# Designing a minibinder against a Nitrospirota DUF3304 domain

This site asks a binder to cover exposed hydrophobic and aromatic side chains while also accommodating the lysines, arginines and glutamates scattered among them. Burying a nonpolar surface can pay off, but burying a charge without a partner is costly. The target is a DUF3304 domain-containing protein from Nitrospirota, and the starting design is a helical minibinder of 87 residues. All structures and binding effects here come from computer modelling, not from measurement.

Target sequence: MGKKAAKLTTIIFLLCAVSSCSWAPSDEEAVNLVKSYYLYYYEGKEVEARVMIRGKYFKECECYPIEFQITMPGRESFKKVFYFFKNEYGAVDVSEFMPKEKGPF

Starting binder: NDEDDSDEFQKRIKRDYKFEKKINKAFKKLYKQFKKDGKPPSKKDFKKFFTKEISDEEYEEYFGKMNEKELKKYIKRRFQQVVAEDQ

Predicted complex (target, then binder):
Amino acid sequence: MGKKAAKLTTIIFLLCAVSSCSWAPSDEEAVNLVKSYYLYYYEGKEVEARVMIRGKYFKECECYPIEFQITMPGRESFKKVFYFFKNEYGAVDVSEFMPKEKGPF
Amino acid sequence: NDEDDSDEFQKRIKRDYKFEKKINKAFKKLYKQFKKDGKPPSKKDFKKFFTKEISDEEYEEYFGKMNEKELKKYIKRRFQQVVAEDQ
């Protein structure tokens, strides 16, 4: 537990330093967006989310895919990909589906 | 390490993109049917429609781990997206 938590903390600091060069969300921002997504679209479900794999920018959907481990009460953890994109206001937002009809314009 | 996993992950994302296009087409067909019939599609209509449009292997890969409540919410969320795009 402590070794993994320390490793994760170190990785978060490094990602924050690097991500100042792009609009990709930090692990913390991504987790918060996923949690809010479940509250809003899944009837107020509280989930735990942990970043597992960060994808590179995916040109076809103009998004960053990130795989999370999702944990809900009373259920085994599972992995799910969420897609992070810039909305029409220029803010980073999240979807469980790839953004559509925005890439090939 | 995470970087090596990222390369394999990116290959999976490209495959998922092909599936995403297929499923989006299927939901658009279902939405057109809903507008034509004037009543919302049932769970049975969704299931029948999806098994026609995607393979059993694709269904198992993308939906097979969802419980019924999760699948219902996914379908509802996807349909809401298609309705919003029609606006």
């Amino acid at each position: 537990m402590g070794k993994k938590a320390a490793k994760l903390t170190t990785i978060i600091f490094l990602l924050c330093a690097v991500s100042s060069c792009s609009w990709a969300p930090s692990d913390e921002e991504a987790v918060n967006l996923v949690k809010s997504y479940y509250l809003y679209y899944y009837e107020g479900k509280e989930v735990e989310a942990r970043v597992m794999i960060r994808g590179k920018y995916f040109k076809e959907c103009e998004c960053y895919p990130i795989e999370f481990q999702i944990t809900m009460p009373g259920r085994e953890s599972f992995k799910k990909v969420f897609y992070f994109f810039k909305n029409e206001y220029g803010a980073v937002d999240v979807s469980e589906f790839m953004p559509k009809e925005k890439g090939p314009f | 390490n995470d970087e090596d996993d990222s390369d394999e992950f990116q290959k999976r994302i490209k495959r998922d993109y092909k599936f995403e296009k297929k499923i989006n087409k299927a939901f658009k067909k279902l939405y057109k049917q809903f507008k034509k019939d004037g009543k919302p599609p049932s769970k049975k209509d969704f299931k029948k429609f999806f098994t026609k449009e995607i393979s059993d292997e694709e269904y198992e890969e993308y939906f097979g781990k969802m419980n019924e409540k999760e699948l219902k919410k996914y379908i509802k969320r996807r349909f809401q997206q298609v309705v919003a795009e029609d606006q």

Each variant is made from, and compared with, the best design so far. Edits always refer to binder residues.

## The two contact helices

The first variant is F9Y/K65D/R78I. In helix 1, F9 lies against target strand residues I53, R54, G55, P65, I66, E67 and V81. Loop residue K65 has no steady contact, and R78 in helix 4 rests on target F97. The combination is predicted to destabilize the complex strongly. The model finds no reliable placement for the binder, so there are no new contacts to interpret.

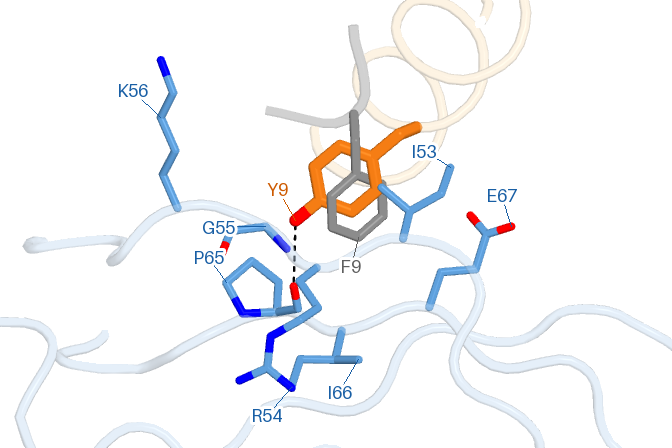
F9Y beside target I53, G55 and P65, with the old side chain gray, the new one orange and target residues blue. Only one of the repeated predictions is pictured each time, with dashes for its possible hydrogen bonds; a bond that most other predictions lack is treated as absent in the text.

Next comes E20W/N67D/K73S, where E20 lies on target M98, N67 has no regular partner and K73 leans on target Y42. This set is predicted to stabilize the complex, and all three edits are carried forward. W20 only grazes M98, and D67 and S73 make no steady contacts. Binder Q81 newly reaches target S95 and F97, but the gain cannot be assigned to any one edit.

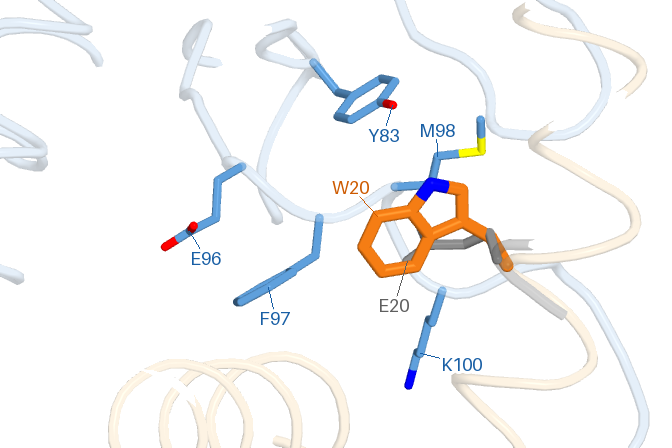
E20W near target Y83, F97 and M98.

In S6Q/Y17F/R78L, the original S6 hydrogen-bonds to the backbone of target R54. Y17 covers target F58, E60 and M98 and hydrogen-bonds to E101, while R78 sits on target F97. The prediction is a destabilized complex. The replacements keep most of these contacts, but F17 has no hydroxyl for E101, and binder D7 and Q10 lose their bonds to target K56. Those polar losses may contribute.

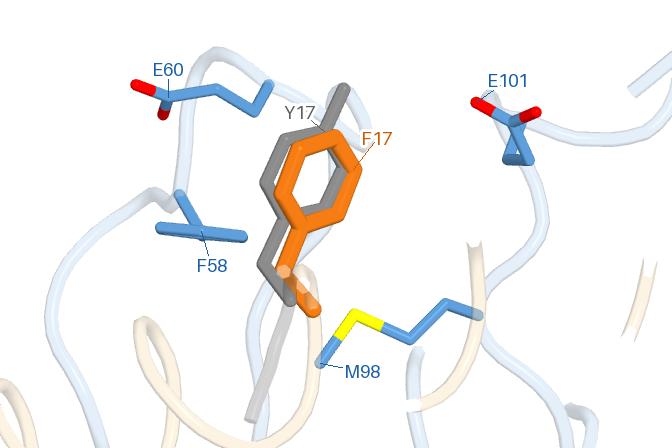
Y17F among target F58, E60, M98 and E101.

## The loop before helix 4 and the surrounding interface

K65H changes a single loop lysine that has no steady hold on the target. It is predicted to stabilize the complex and joins the best design so far. H65 packs against target F78 and K80, hydrogen-bonds to K80, and uses its backbone to bond with target R75. The pose shifts, adding a hydrogen bond from binder W20 to target Y83 and salt bridges from binder D67 and K69 to target R75 and E43, respectively. A compact, mostly neutral ring probably suits this basic patch better than another positive charge.

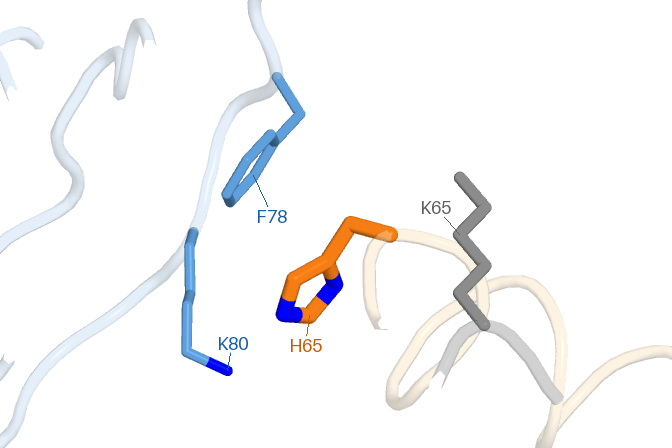
K65H with target F78 and K80, the old binder superimposed on the new pose.

D16K/T51S/R77K alters D16, which hydrogen-bonds to target Y83, and T51, which has no steady contact. It also replaces R77, which hydrogen-bonds to target Y37 and Y42, packs on Y41 and forms a salt bridge with E96. Together the edits are predicted to destabilize the complex. K16 merely brushes the target, and K77 lies on target Y41 and F97 without the polar bonds. Lysine cannot reproduce arginine's spread of hydrogen-bond donors, though the loss at position 16 could matter too.

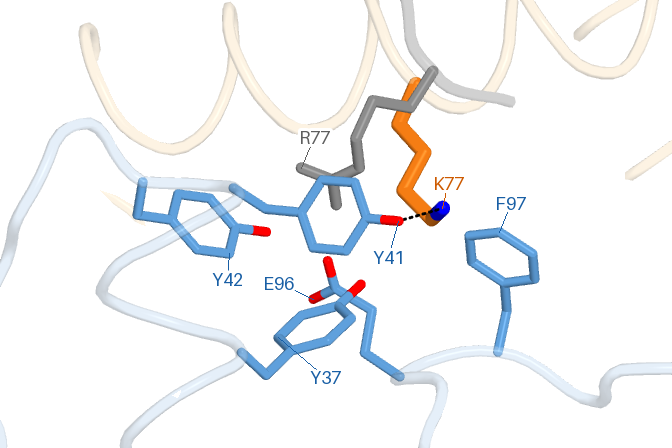
R77K near target Y37, Y41, Y42, E96 and F97.

F9N/E70L/S73L replaces F9 on the target strands, E70 with its salt bridges to target K45 and R75, and S73 with its hydrogen bond to the backbone of target Y41. Strong destabilization is predicted. The pose moves, N9 retains only target I53, and the leucines offer packing in place of polar bonds. The likely trouble is a polar residue on a nonpolar patch, combined with nonpolar residues where polar partners are available.

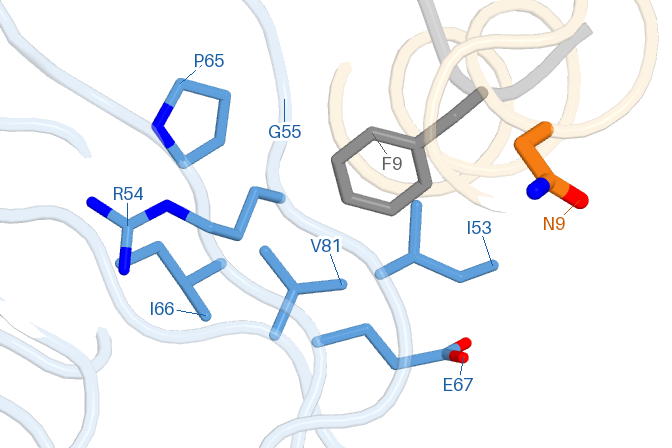
F9N against target I53, G55, P65 and V81.

H65R/E70F/S73D changes the histidine on target F78 and K80, along with the same E70 and S73. The complex is predicted to be far less stable. R65 has no steady contact, F70 packs on target Y42, M72 and F78 without salt bridges, and D73 loses the backbone hydrogen bond. Adding a cation and removing an anion near target R75 plausibly creates repulsion.

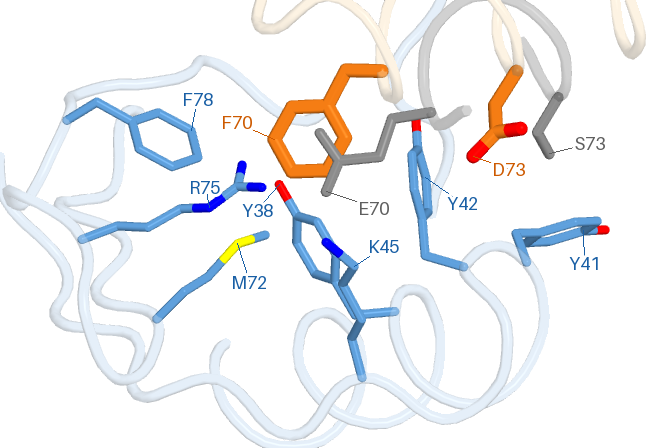
E70F and S73D near target Y41, Y42, K45, M72, R75 and F78.

M66D edits a loop methionine that only brushes target Y42, R75, K80 and E96. It is predicted to destabilize the complex sharply. D66 makes no steady contact, and neighbouring H65 loses its hold on target K80. Methionine may help shape the loop, which would make it more important than its own contacts suggest.

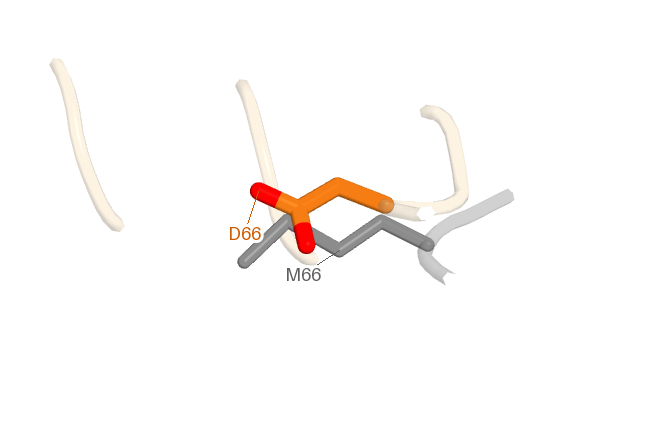
M66D, with the old binder superimposed on the new pose and no target residue close enough to draw.

## Helix 1 and the end of helix 4

Y17A removes the ring that covers target F58, E60 and M98. Predicted stability is essentially unchanged, and the edit is not kept. A17 still touches F58 and M98, so a large side chain appears unnecessary here.

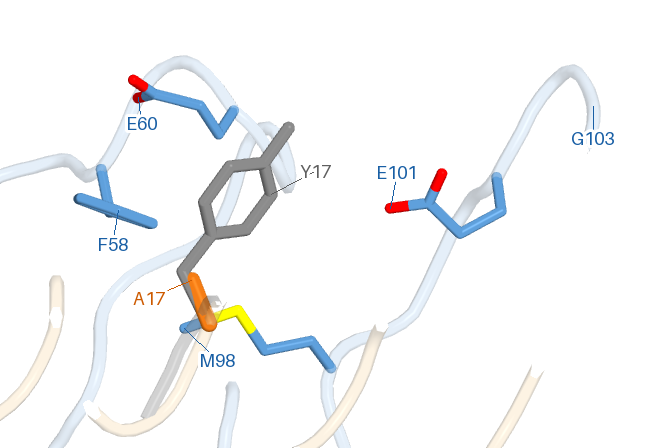
Y17A beside target F58, E60 and M98.

R12K replaces an arginine that forms a salt bridge with target E67. The model sees no real change in stability, and R12 stays. K12 loses the bridge and just grazes target V81. Perhaps water competes so well for these charges that pairing them adds little.

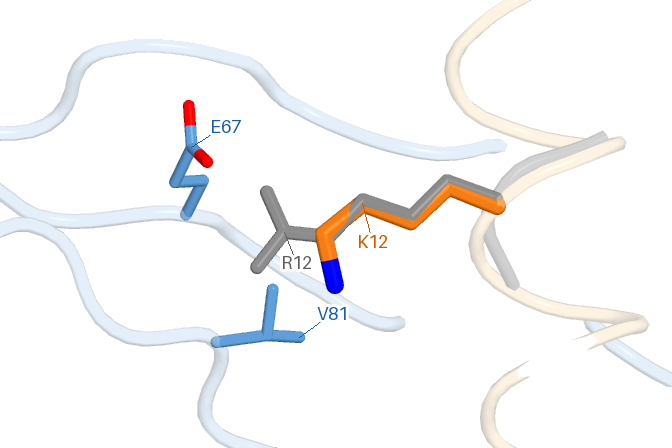
R12K near target E67 and V81.

D7K/F9Y/Q10I involves D7, which lightly touches target K56, F9 on the strands, and Q10, which packs on K56 and bonds to its backbone. This variant is predicted to destabilize the complex severely. K7 and I10 have no steady contacts. Y9 hydrogen-bonds to the backbone of target G55 and P65 but gives up packing on R54, E67 and V81. Its hydroxyl may displace the ring, although the other edits could share the blame.

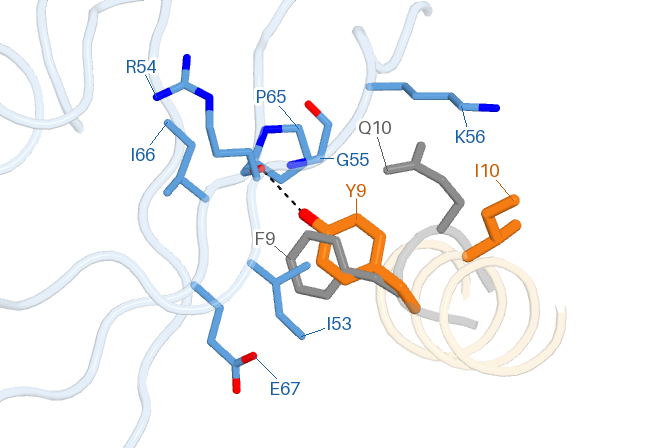
F9Y and Q10I near target I53, G55, K56 and P65.

V82I enlarges a helix 4 residue with no steady target contact. The predicted effect is negligible, so valine remains. Isoleucine does not engage the target either.

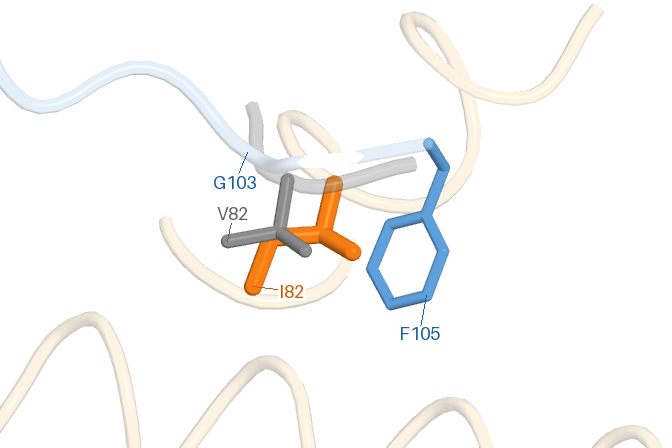
V82I with target G103 and F105.

## Loop and rim positions

H65Y swaps the ring that contacts target F78 and K80, at the position whose backbone bonds to target R75. It is predicted to destabilize the complex. Y65 makes the same set of contacts, so these do not explain the result. The larger ring may simply fit less comfortably.

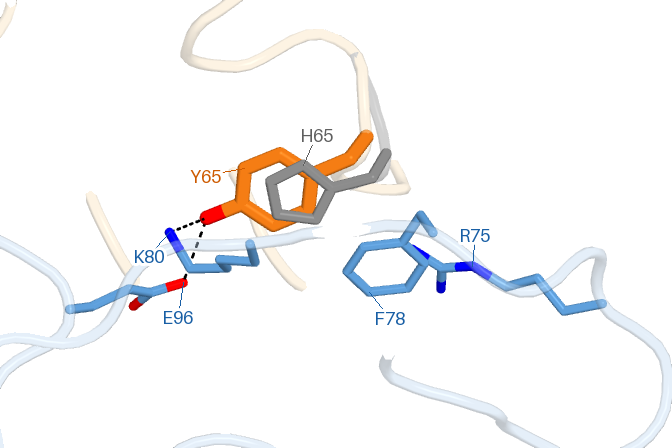
H65Y among target R75, F78, K80 and E96.

K25L changes a helix 1 lysine that has no regular target partner. The complex is predicted to be about as stable as before, and the edit is dropped. L25 reaches target F105, but this terminal residue may be too mobile to reward packing.

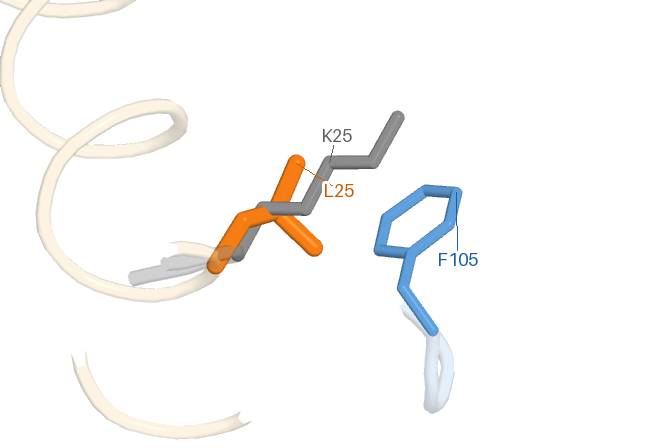
K25L beside target F105.

Q10D replaces the glutamine that packs on target K56 and bonds to its backbone. Modelled stability holds level, and Q10 is retained. D10 forms a salt bridge with K56, apparently trading one polar interaction for another of similar value.

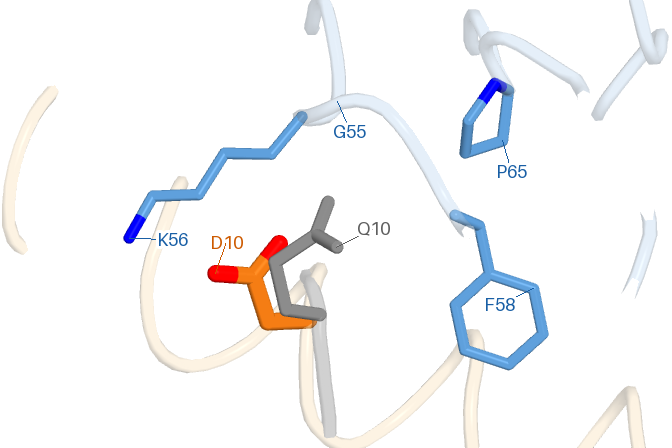
Q10D near target G55, K56, F58 and P65.

## Nonpolar and aromatic side chains around the interface

I13L/M66L/I75V makes conservative changes to I13, which lies on target F58 and P65, to the lightly contacting M66, and to I75, which has no steady contact. A large destabilization is predicted. L13 keeps both partners and L66 still grazes the target, but binder Q10 lets go of target K56. Altered side-chain shapes may disturb the binder's own packing, though no single edit can be blamed.

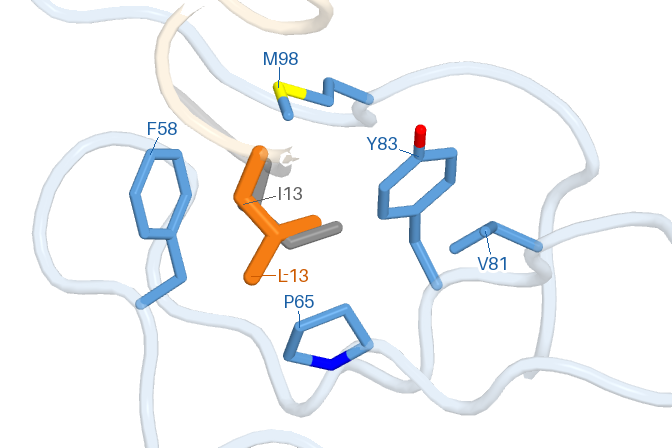
I13L near target F58, P65, V81, Y83 and M98.

W20S removes an indole that hydrogen-bonds to target Y83 and packs on F97 and M98. It is predicted neither to stabilize nor to destabilize the complex appreciably, and W20 stays. S20 hardly reaches M98, so the tryptophan's contacts seem dispensable in this pose.

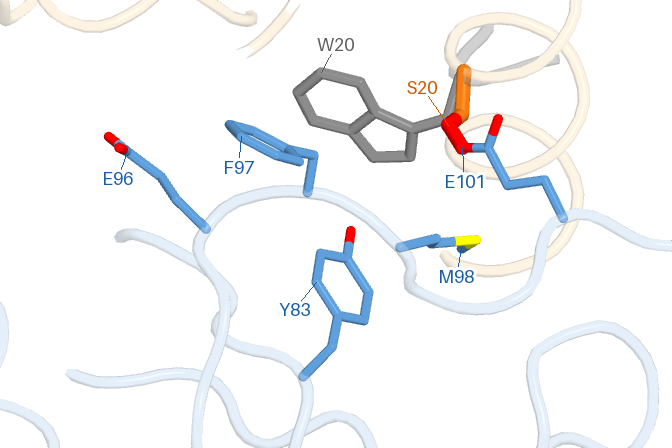
W20S near target Y83, F97 and M98.

Y62Q edits a helix 3 tyrosine that only skims target K80. The model predicts destabilization. Q62 has no steady contact, binder H65 loses target K80, and binder K69 loses its bridge to target E43. Like M66, Y62 probably supports the loop indirectly.

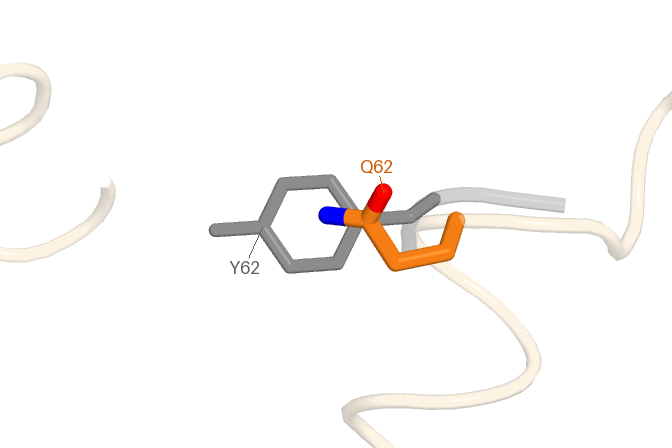
Y62Q, with no target residue close enough to draw.

## What the predictions favor

The best design overall carries E20W/K65H/N67D/K73S. It is predicted to form a far more stable complex than the starting design, with a confidently modelled interface.

Final binder: NDEDDSDEFQKRIKRDYKFWKKINKAFKKLYKQFKKDGKPPSKKDFKKFFTKEISDEEYEEYFGHMDEKELKSYIKRRFQQVVAEDQ

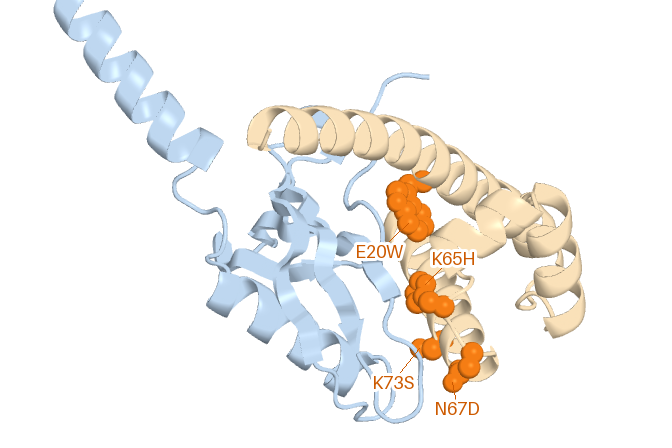
The final complex, with the target pale blue, the binder pale orange and side chains that differ from the start as orange spheres.

The predictions favor a binder that holds the target strands with helix 1 and the basic and tyrosine-rich surface with the loop and helix 4. On helix 1, keep nonpolar F9 on target I53, G55, P65 and V81, and I13 on target F58 and P65. Every variant changing either is predicted to fare much worse, though always alongside other edits. Position 10 accepts glutamine or aspartate facing target K56, while positions 12, 17, 20, 25 and 82 each tolerate the single substitution tried.

The clearest evidence is in the loop. Binder position 65 favors histidine over lysine or tyrosine against target F78 and K80, with Y62 and M66 as likely supports. Combined edits also point toward keeping acidic D67 and E70 by target K45 and R75, small polar S73 by target Y41, and R77 among target Y37, Y42 and E96. Avoid positive charge at binder position 65 and aspartate at 66, and be wary of replacing a loop-supporting residue just because it makes little contact with the target.